The target is a bacterial DinB-like domain-containing protein.

Target sequence: MNASIAQCRYLLSLAEPILAGLDDSHCALEPQPGTKTAGWLVGHLAVSGDFARRLCGRPTLCPGAWRHLFNPGSQPSVEPNTYPSMATLCDIFRRVYADVCLAAQEADPSALSALNPFAPARAAFPTAGDFVAYLLSSHLAYHLGQLVAWRAAAGLGRPNRPDALAA

Starting minibinder: SKLMKALTKFFDAGSKFLDGSPEVDEDILIDAAKKAIKQLKKNAGDDKNKLSLIEILENIVATRNYDSLESALPLTLWIIGKAKGITTI

The predicted pose of the binder on its target:
């Protein structure tokens, strides 16, 4: 768990430049086939980090309507009125990831040793703790990478790299 | 398909029920779960995700204990999305 928390904290140091310049016009925008939309990517990361918090014993932060929009198995939509505002998406993303590492550190070891309640991922991640570690690290990196690629396709430019070691 | 319609209806009812919507009471939720079980049993074969959902839903119907509903909804949406070619978490 500690290695995954360190990766999460590093990846979050990259997130603010990646979120910069996103606005409501980007929420349902798929600039090229397969890029997803920026609204879906930010929302999907928010619900995924919130699920990691839930597995660690936290109450959920994401609105219930976000299950349809952003859970695994959802399709990104290009319909203009599908998504909450980008400001709301980024606020919930920031609130979720501001707590997720502490939630993982404070989690009851028996809760993390329990069977992963998300059956589709259970072969790769047999325990809730295995899935939390994945959601903090590889999953976060994968979708942040997609959002960087989305920015390039939408013409927003490359995010600046922060000096995480100077922080 | 009849399976996808039943799963979508269950997902919508379950989401509203968890959110405390007055549109969905226990009887509406249980009816949707029963219809989903019927279609899942016709279509599961050896599919581990469909079989796992049957087990969860049968327990909800038998006991009216909704603690596992929070786990049932992500699995339901995954089965729907998988049928549409979605393969990543």
């Amino acid at each position: 768990m500690n290695a995954s928390i360190a990766q999460c904290r590093y990846l979050l140091s990259l997130a603010e430049p990646i979120l910069a310049g996103l606005d409501d016009s980007h929420c349902a925008l798929e600039p090229q086939p397969g890029t997803k939309t920026a609204g879906w990517l930010v929302g999907h990361l928010a619900v995924s980090g919130d699920f990691a918090r839930r597995l660690c014993g936290r109450p959920t932060l994401c609105p219930g309507a976000w299950r349809h929009l952003f859970n695994p198995g959802s399709q990104p939509s290009v319909e203009p009125n599908t998504y909450p505002s980008m400001a709301t998406l980024c606020d919930i993303f920031r609130r979720v990831y501001a707590d997720v590492c502490l939630a993982a550190q404070e989690a009851d070891p028996s809760a993390l040793s329990a069977l992963n309640p998300f059956a589709p991922a259970r072969a790769a991640f047999p325990t809730a703790g295995d899935f939390v570690a994945y959601l903090l690290s590889s999953h976060l990196a994968y979708h942040l990478g997609q959002l960087v690629a989305w920015r390039a396709a939408a013409g927003l430019g490359r995010p600046n790299r922060p000096d995480a070691l100077a922080a | 398909s009849k399976l996808m319609k039943a799963l979508t209806k269950f997902f919508d009812a379950g989401s509203k029920f968890l959110d405390g919507s007055p549109e969905v009471d226990e009887d509406i939720l249980i009816d949707a779960a029963k219809k989903a079980i019927k279609q899942l049993k016709k279509n599961a074969g050896d599919d581990k995700n469909k079989l796992s959902l049957i087990e969860i839903l049968e327990n909800i119907v038998a006991t009216r204990n909704y603690d596992s509903l929070e786990s049932a909804l992500p699995l339901t949406l995954w089965i729907i999305g998988k049928a549409k070619g979605i393969t990543t978490i």

All the structures and binding effects described here came from computation, and none was measured.

The first design changed the binder's proline 74 to phenylalanine, a swap favored by the calculation. Pro74, in helix 4, had rested against the target's Phe118. The new ring kept that contact and also reached Phe51, Asn71 and Pro72. It probably filled a largely nonpolar patch more fully, and removing a proline may have suited the helix too. This design became the current lead.

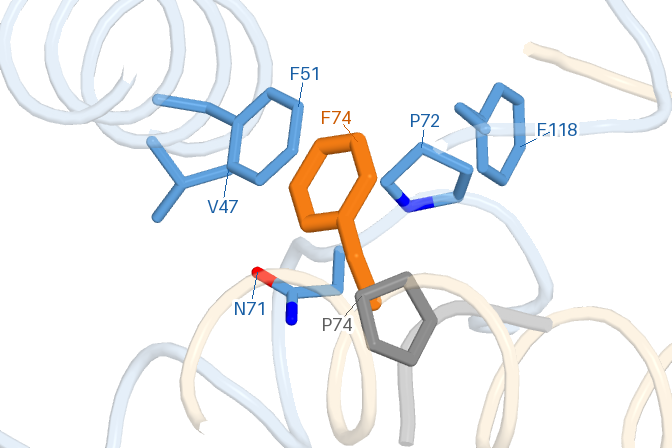
Proline 74 to phenylalanine near the target's Phe51, Asn71, Pro72 and Phe118, with the old side chain gray, the new one orange and target residues blue. Each close-up shows one of several predicted models, with close polar atoms joined by dashes; the text goes by what most predictions agree on, which may be fewer bonds.

Swapping asparagine 49 to leucine in helix 3 was predicted to be very damaging. Asn49 had touched the target's Pro120, and leucine added Ala119, while the binder's Ser15 and Glu70 lost hydrogen bonds to the target's Arg67 and Thr60. The position may prefer a polar group, though the contacts hardly explain so large a drop.

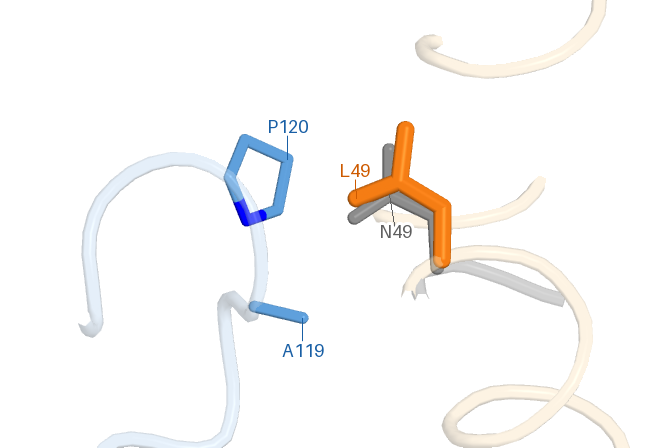
Asparagine 49 to leucine beside the target's Ala119 and Pro120.

Changing phenylalanine 11 to tryptophan brought a large predicted loss. From helix 1, Phe11 had lain against the target's Arg67 and His68. With tryptophan, the binder could not be placed reliably, so the new contacts are unknown. The larger ring may not have fitted.

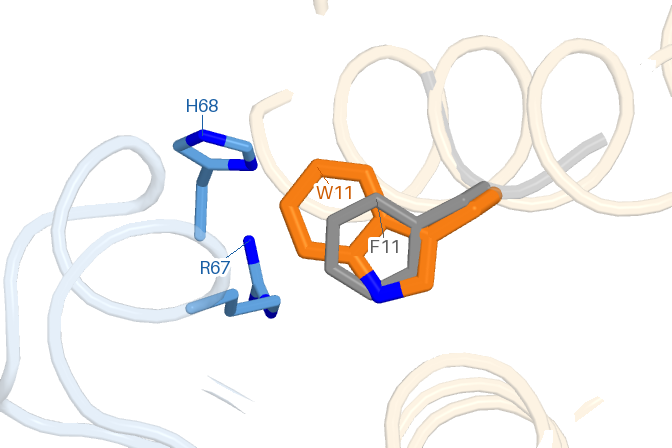
Phenylalanine 11 to tryptophan by the target's Arg67 and His68.

Glutamate 70 to glutamine, in helix 4, was inferior by the score. In the current lead, Glu70 touched the target's Arg54, hydrogen-bonded to Thr60 and formed a salt bridge with Arg67. Glutamine kept the Arg54 and Thr60 contacts but let go of Arg67. Since the two side chains are nearly the same shape, the missing negative charge was the likely cause.

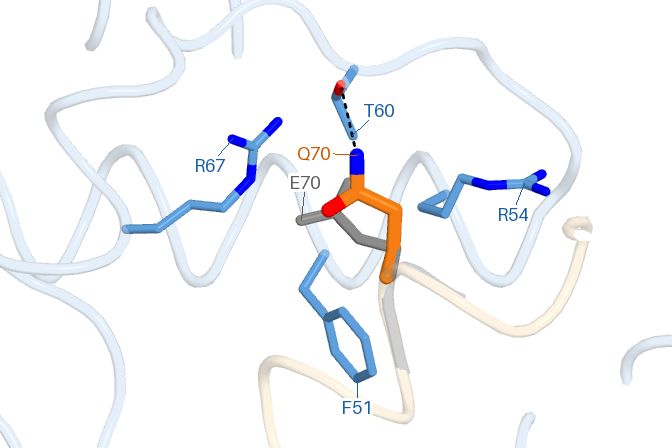
Glutamate 70 to glutamine among the target's Phe51, Arg54, Thr60 and Arg67.

The swap of tyrosine 66 to proline was predicted to be tolerated. This loop residue had only grazed the target's Arg54, and proline made no lasting contact, so there was apparently little to lose. The binder's Ser15 again lost its hydrogen bond to the target's Arg67, this time without evident cost. The current lead stayed in place.

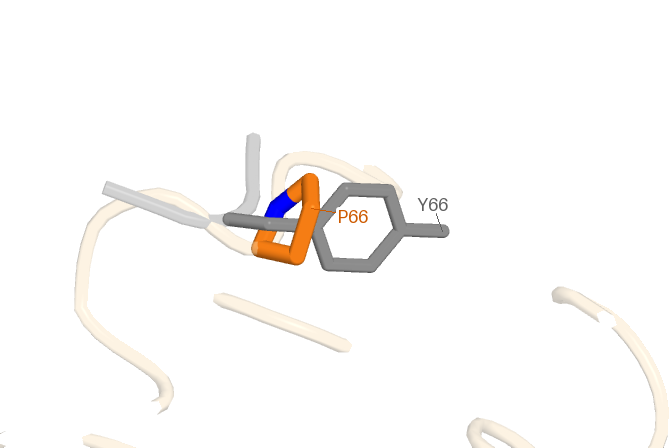
Tyrosine 66 to proline, with no target residue near enough to draw.

With leucine 18 to tryptophan, the calculation showed no clear preference. Leu18, in helix 1, had leaned on the target's Arg67, which tryptophan merely brushed. Elsewhere, the binder's Glu70 gained a salt bridge to the target's Arg54, while the binder's Ser52 and Asp67 lost hydrogen bonds. Such shifts may have roughly canceled.

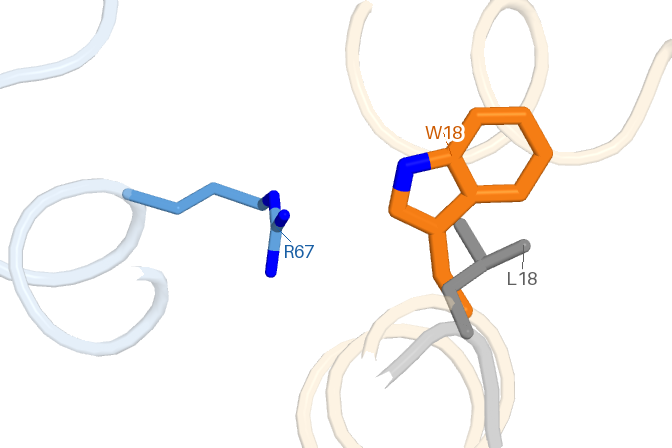
Leucine 18 to tryptophan near the target's Arg67, with the old binder overlaid on the new pose.

Shortening leucine 75 to valine in helix 4 was predicted to be harmless, though no improvement. Leucine had contacted the target's Pro120, and valine met Phe118 instead. One nonpolar contact seems to have stood in for the other.

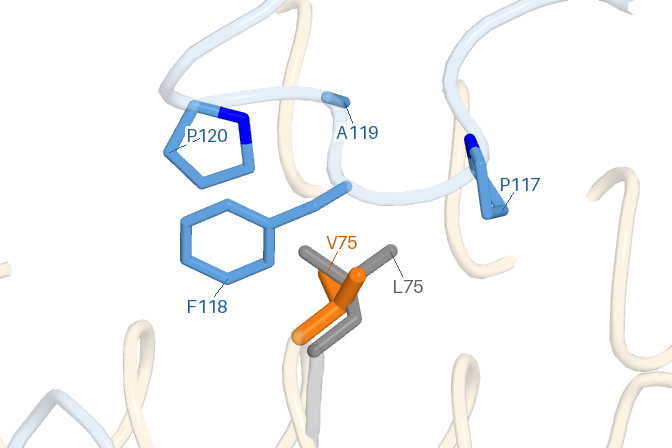
Leucine 75 to valine alongside the target's Pro117, Phe118, Ala119 and Pro120.

Leucine 18 to phenylalanine came out about even by the score. Leucine's contact with the target's Arg67 gave way to glancing ones with Arg54 and Arg67, and polar contacts were reshuffled elsewhere. As with tryptophan, an aromatic ring appeared to find little extra surface here.

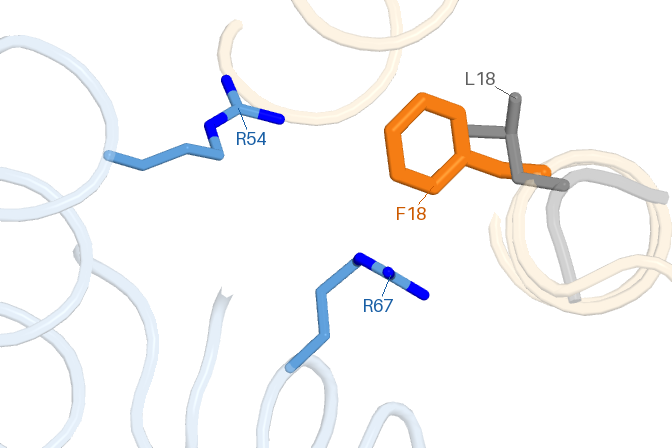
Leucine 18 to phenylalanine near the target's Arg54 and Arg67, with the old binder overlaid on the new pose.

The calculation strongly disfavored leucine 75 to tyrosine. The ring kept leucine's contact with the target's Pro120 and added Ala119, but the binder's Asn49 lost its own contact with Pro120. Given that valine was tolerated, tyrosine was probably too bulky for this spot.

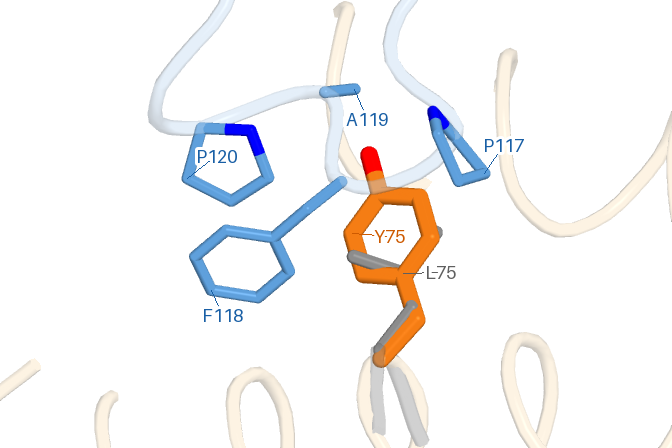
Leucine 75 to tyrosine alongside the target's Pro117, Phe118, Ala119 and Pro120.

Asparagine 49 to glutamine was predicted to be neutral. The longer amide still sat against the target's Pro120. Set beside the leucine result, this suggested that polarity mattered more here than exact length.

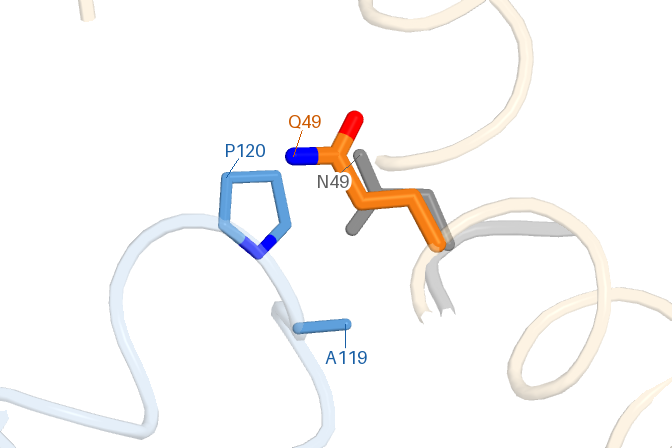
Asparagine 49 to glutamine beside the target's Ala119 and Pro120.

Glycine 81 to serine, in helix 4, was a predicted loss. Gly81 had only skimmed the target's Gly73. Serine pressed against it, and the binder's Leu77 lost contact with that residue while Trp78 gained it. The helix may approach the target's loop so closely that even a small side chain disturbs the fit.

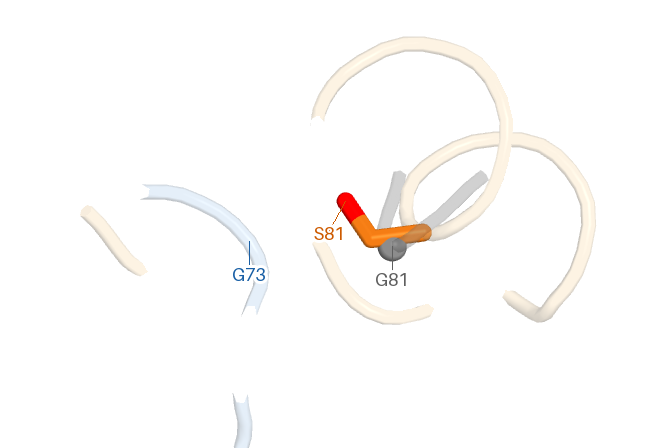
Glycine 81 to serine opposite the target's Gly73.

Swapping serine 52 to lysine in helix 3 was predicted to make little difference. Ser52 had hydrogen-bonded to the target's Arg122, whereas lysine put a positive charge near that positive side chain. New contacts elsewhere, including a salt bridge from the binder's Glu70 to the target's Arg54, may have offset the expected repulsion.

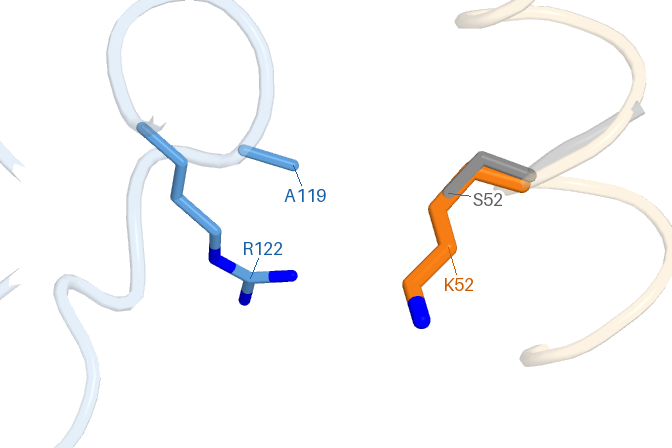
Serine 52 to lysine near the target's Ala119 and Arg122, with the old binder overlaid on the new pose.

Leucine 73 to aspartate was far inferior by the score. Both side chains made only faint contact with the target's Arg67, so the direct contacts do not explain the result. Leu73 may support helix 4 within the binder's own fold, a role that a short, charged residue would fill poorly.

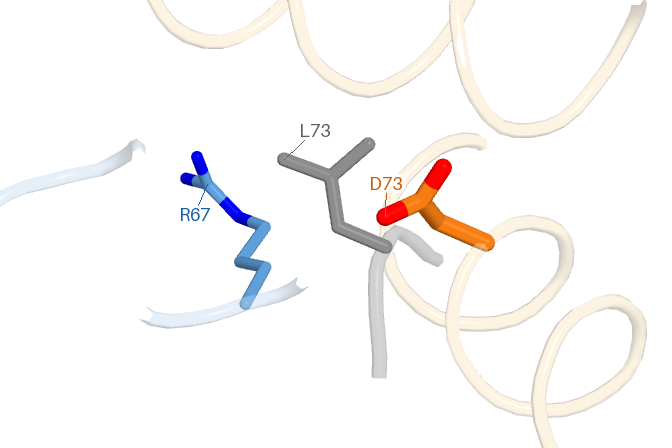
Leucine 73 to aspartate near the target's Arg67.

Changing the binder's aspartate 67 to phenylalanine was predicted to be tolerated, with no clear gain. This loop residue had held the target's Arg54 through a salt bridge and a backbone hydrogen bond. Phenylalanine kept the backbone bond and lay against the arginine, which perhaps made up for the lost charge pairing.

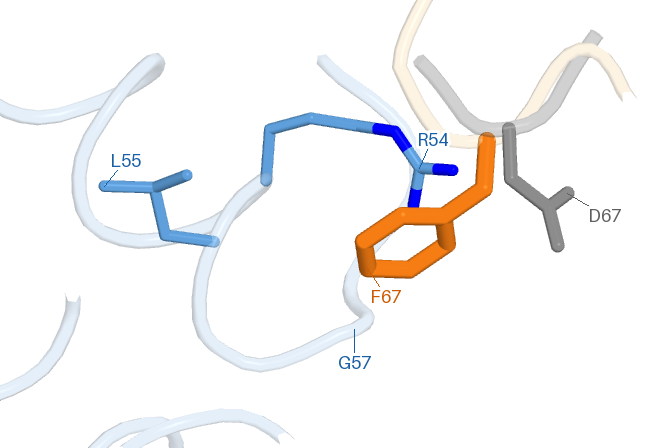
The binder's aspartate 67 to phenylalanine by the target's Arg54, Leu55 and Gly57.

Glutamate 70 to arginine was predicted to be severely harmful. Glutamate had engaged the target's Arg54, Thr60 and Arg67, but the arginine design yielded no trustworthy binding arrangement. A positive charge between two target arginines would probably be repelled. This fitted the glutamine result, where removing the negative charge had cost less than reversing it did here.

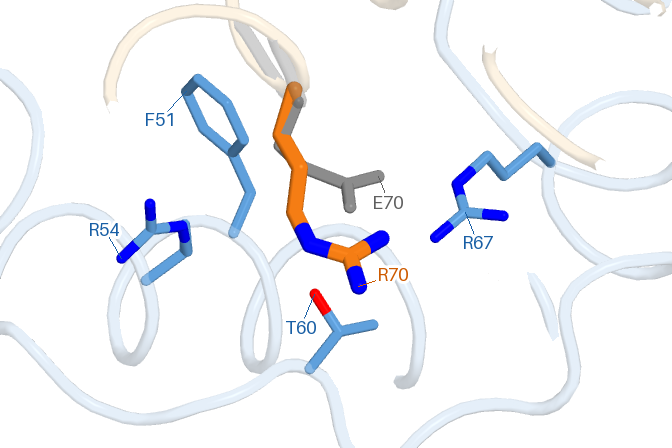
Glutamate 70 to arginine among the target's Phe51, Arg54, Thr60 and Arg67, with the variant overlaid on the earlier design's pose.

Leucine 77 to lysine, in helix 4, was predicted to be advantageous. Leu77 had rested on the target's Asn71, Gly73 and Ser74. Lysine kept those contacts and extended to His68, hydrogen-bonding to both its side chain and its backbone. Its carbon chain apparently did leucine's job while its amino tip found polar partners. The binder's Thr88 also gained a backbone hydrogen bond with the target's Gly73. This design became the current lead.

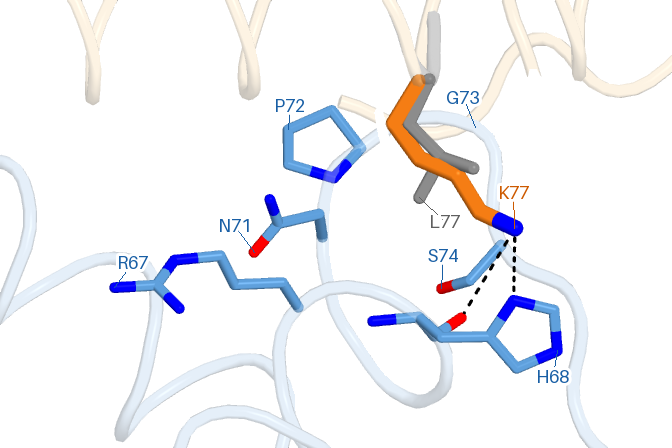
Leucine 77 to lysine near the target's His68, Asn71, Gly73 and Ser74.

The best design overall carried just two swaps, proline 74 to phenylalanine and leucine 77 to lysine. It was far superior to the start by the score, and its interface was predicted with confidence.

Final sequence: SKLMKALTKFFDAGSKFLDGSPEVDEDILIDAAKKAIKQLKKNAGDDKNKLSLIEILENIVATRNYDSLESALFLTKWIIGKAKGITTI

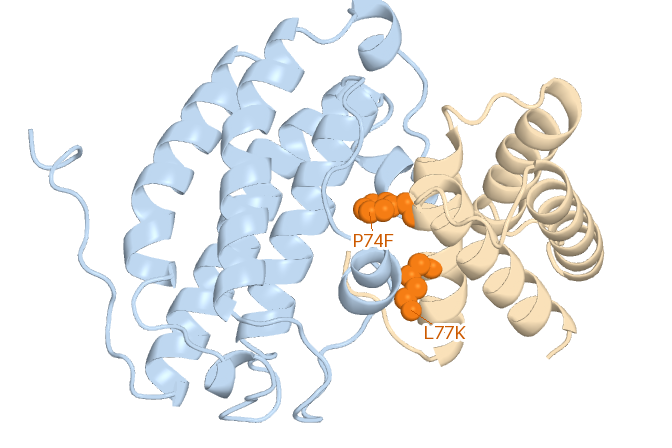
The final complex, with the target pale blue, the binder pale orange and the side chains that differ from the start shown as orange spheres.

For this target, the predictions favored an interface built around the binder's helix 4. They preferred an aromatic ring at position 74, against the target's Phe51, Pro72 and Phe118, and a long hydrogen-bond donor at 77 that could reach the target's His68. Position 70 did best with a negative charge near the target's Arg54 and Arg67. The calculations also favored keeping phenylalanine at binder position 11, leucine at 73, glycine at 81, a modest aliphatic side chain at 75 and an amide at 49. The binder's Asp19, Trp78, Ile86 and Ile89 contacted the target too, but were never varied.

Binder positions 18, 52, 66 and 67 accepted the swaps tried without a predicted gain. The predictions argued against extra bulk at 11, 75 or 81, leucine at 49, aspartate at 73, and a neutral or, above all, positive side chain at 70.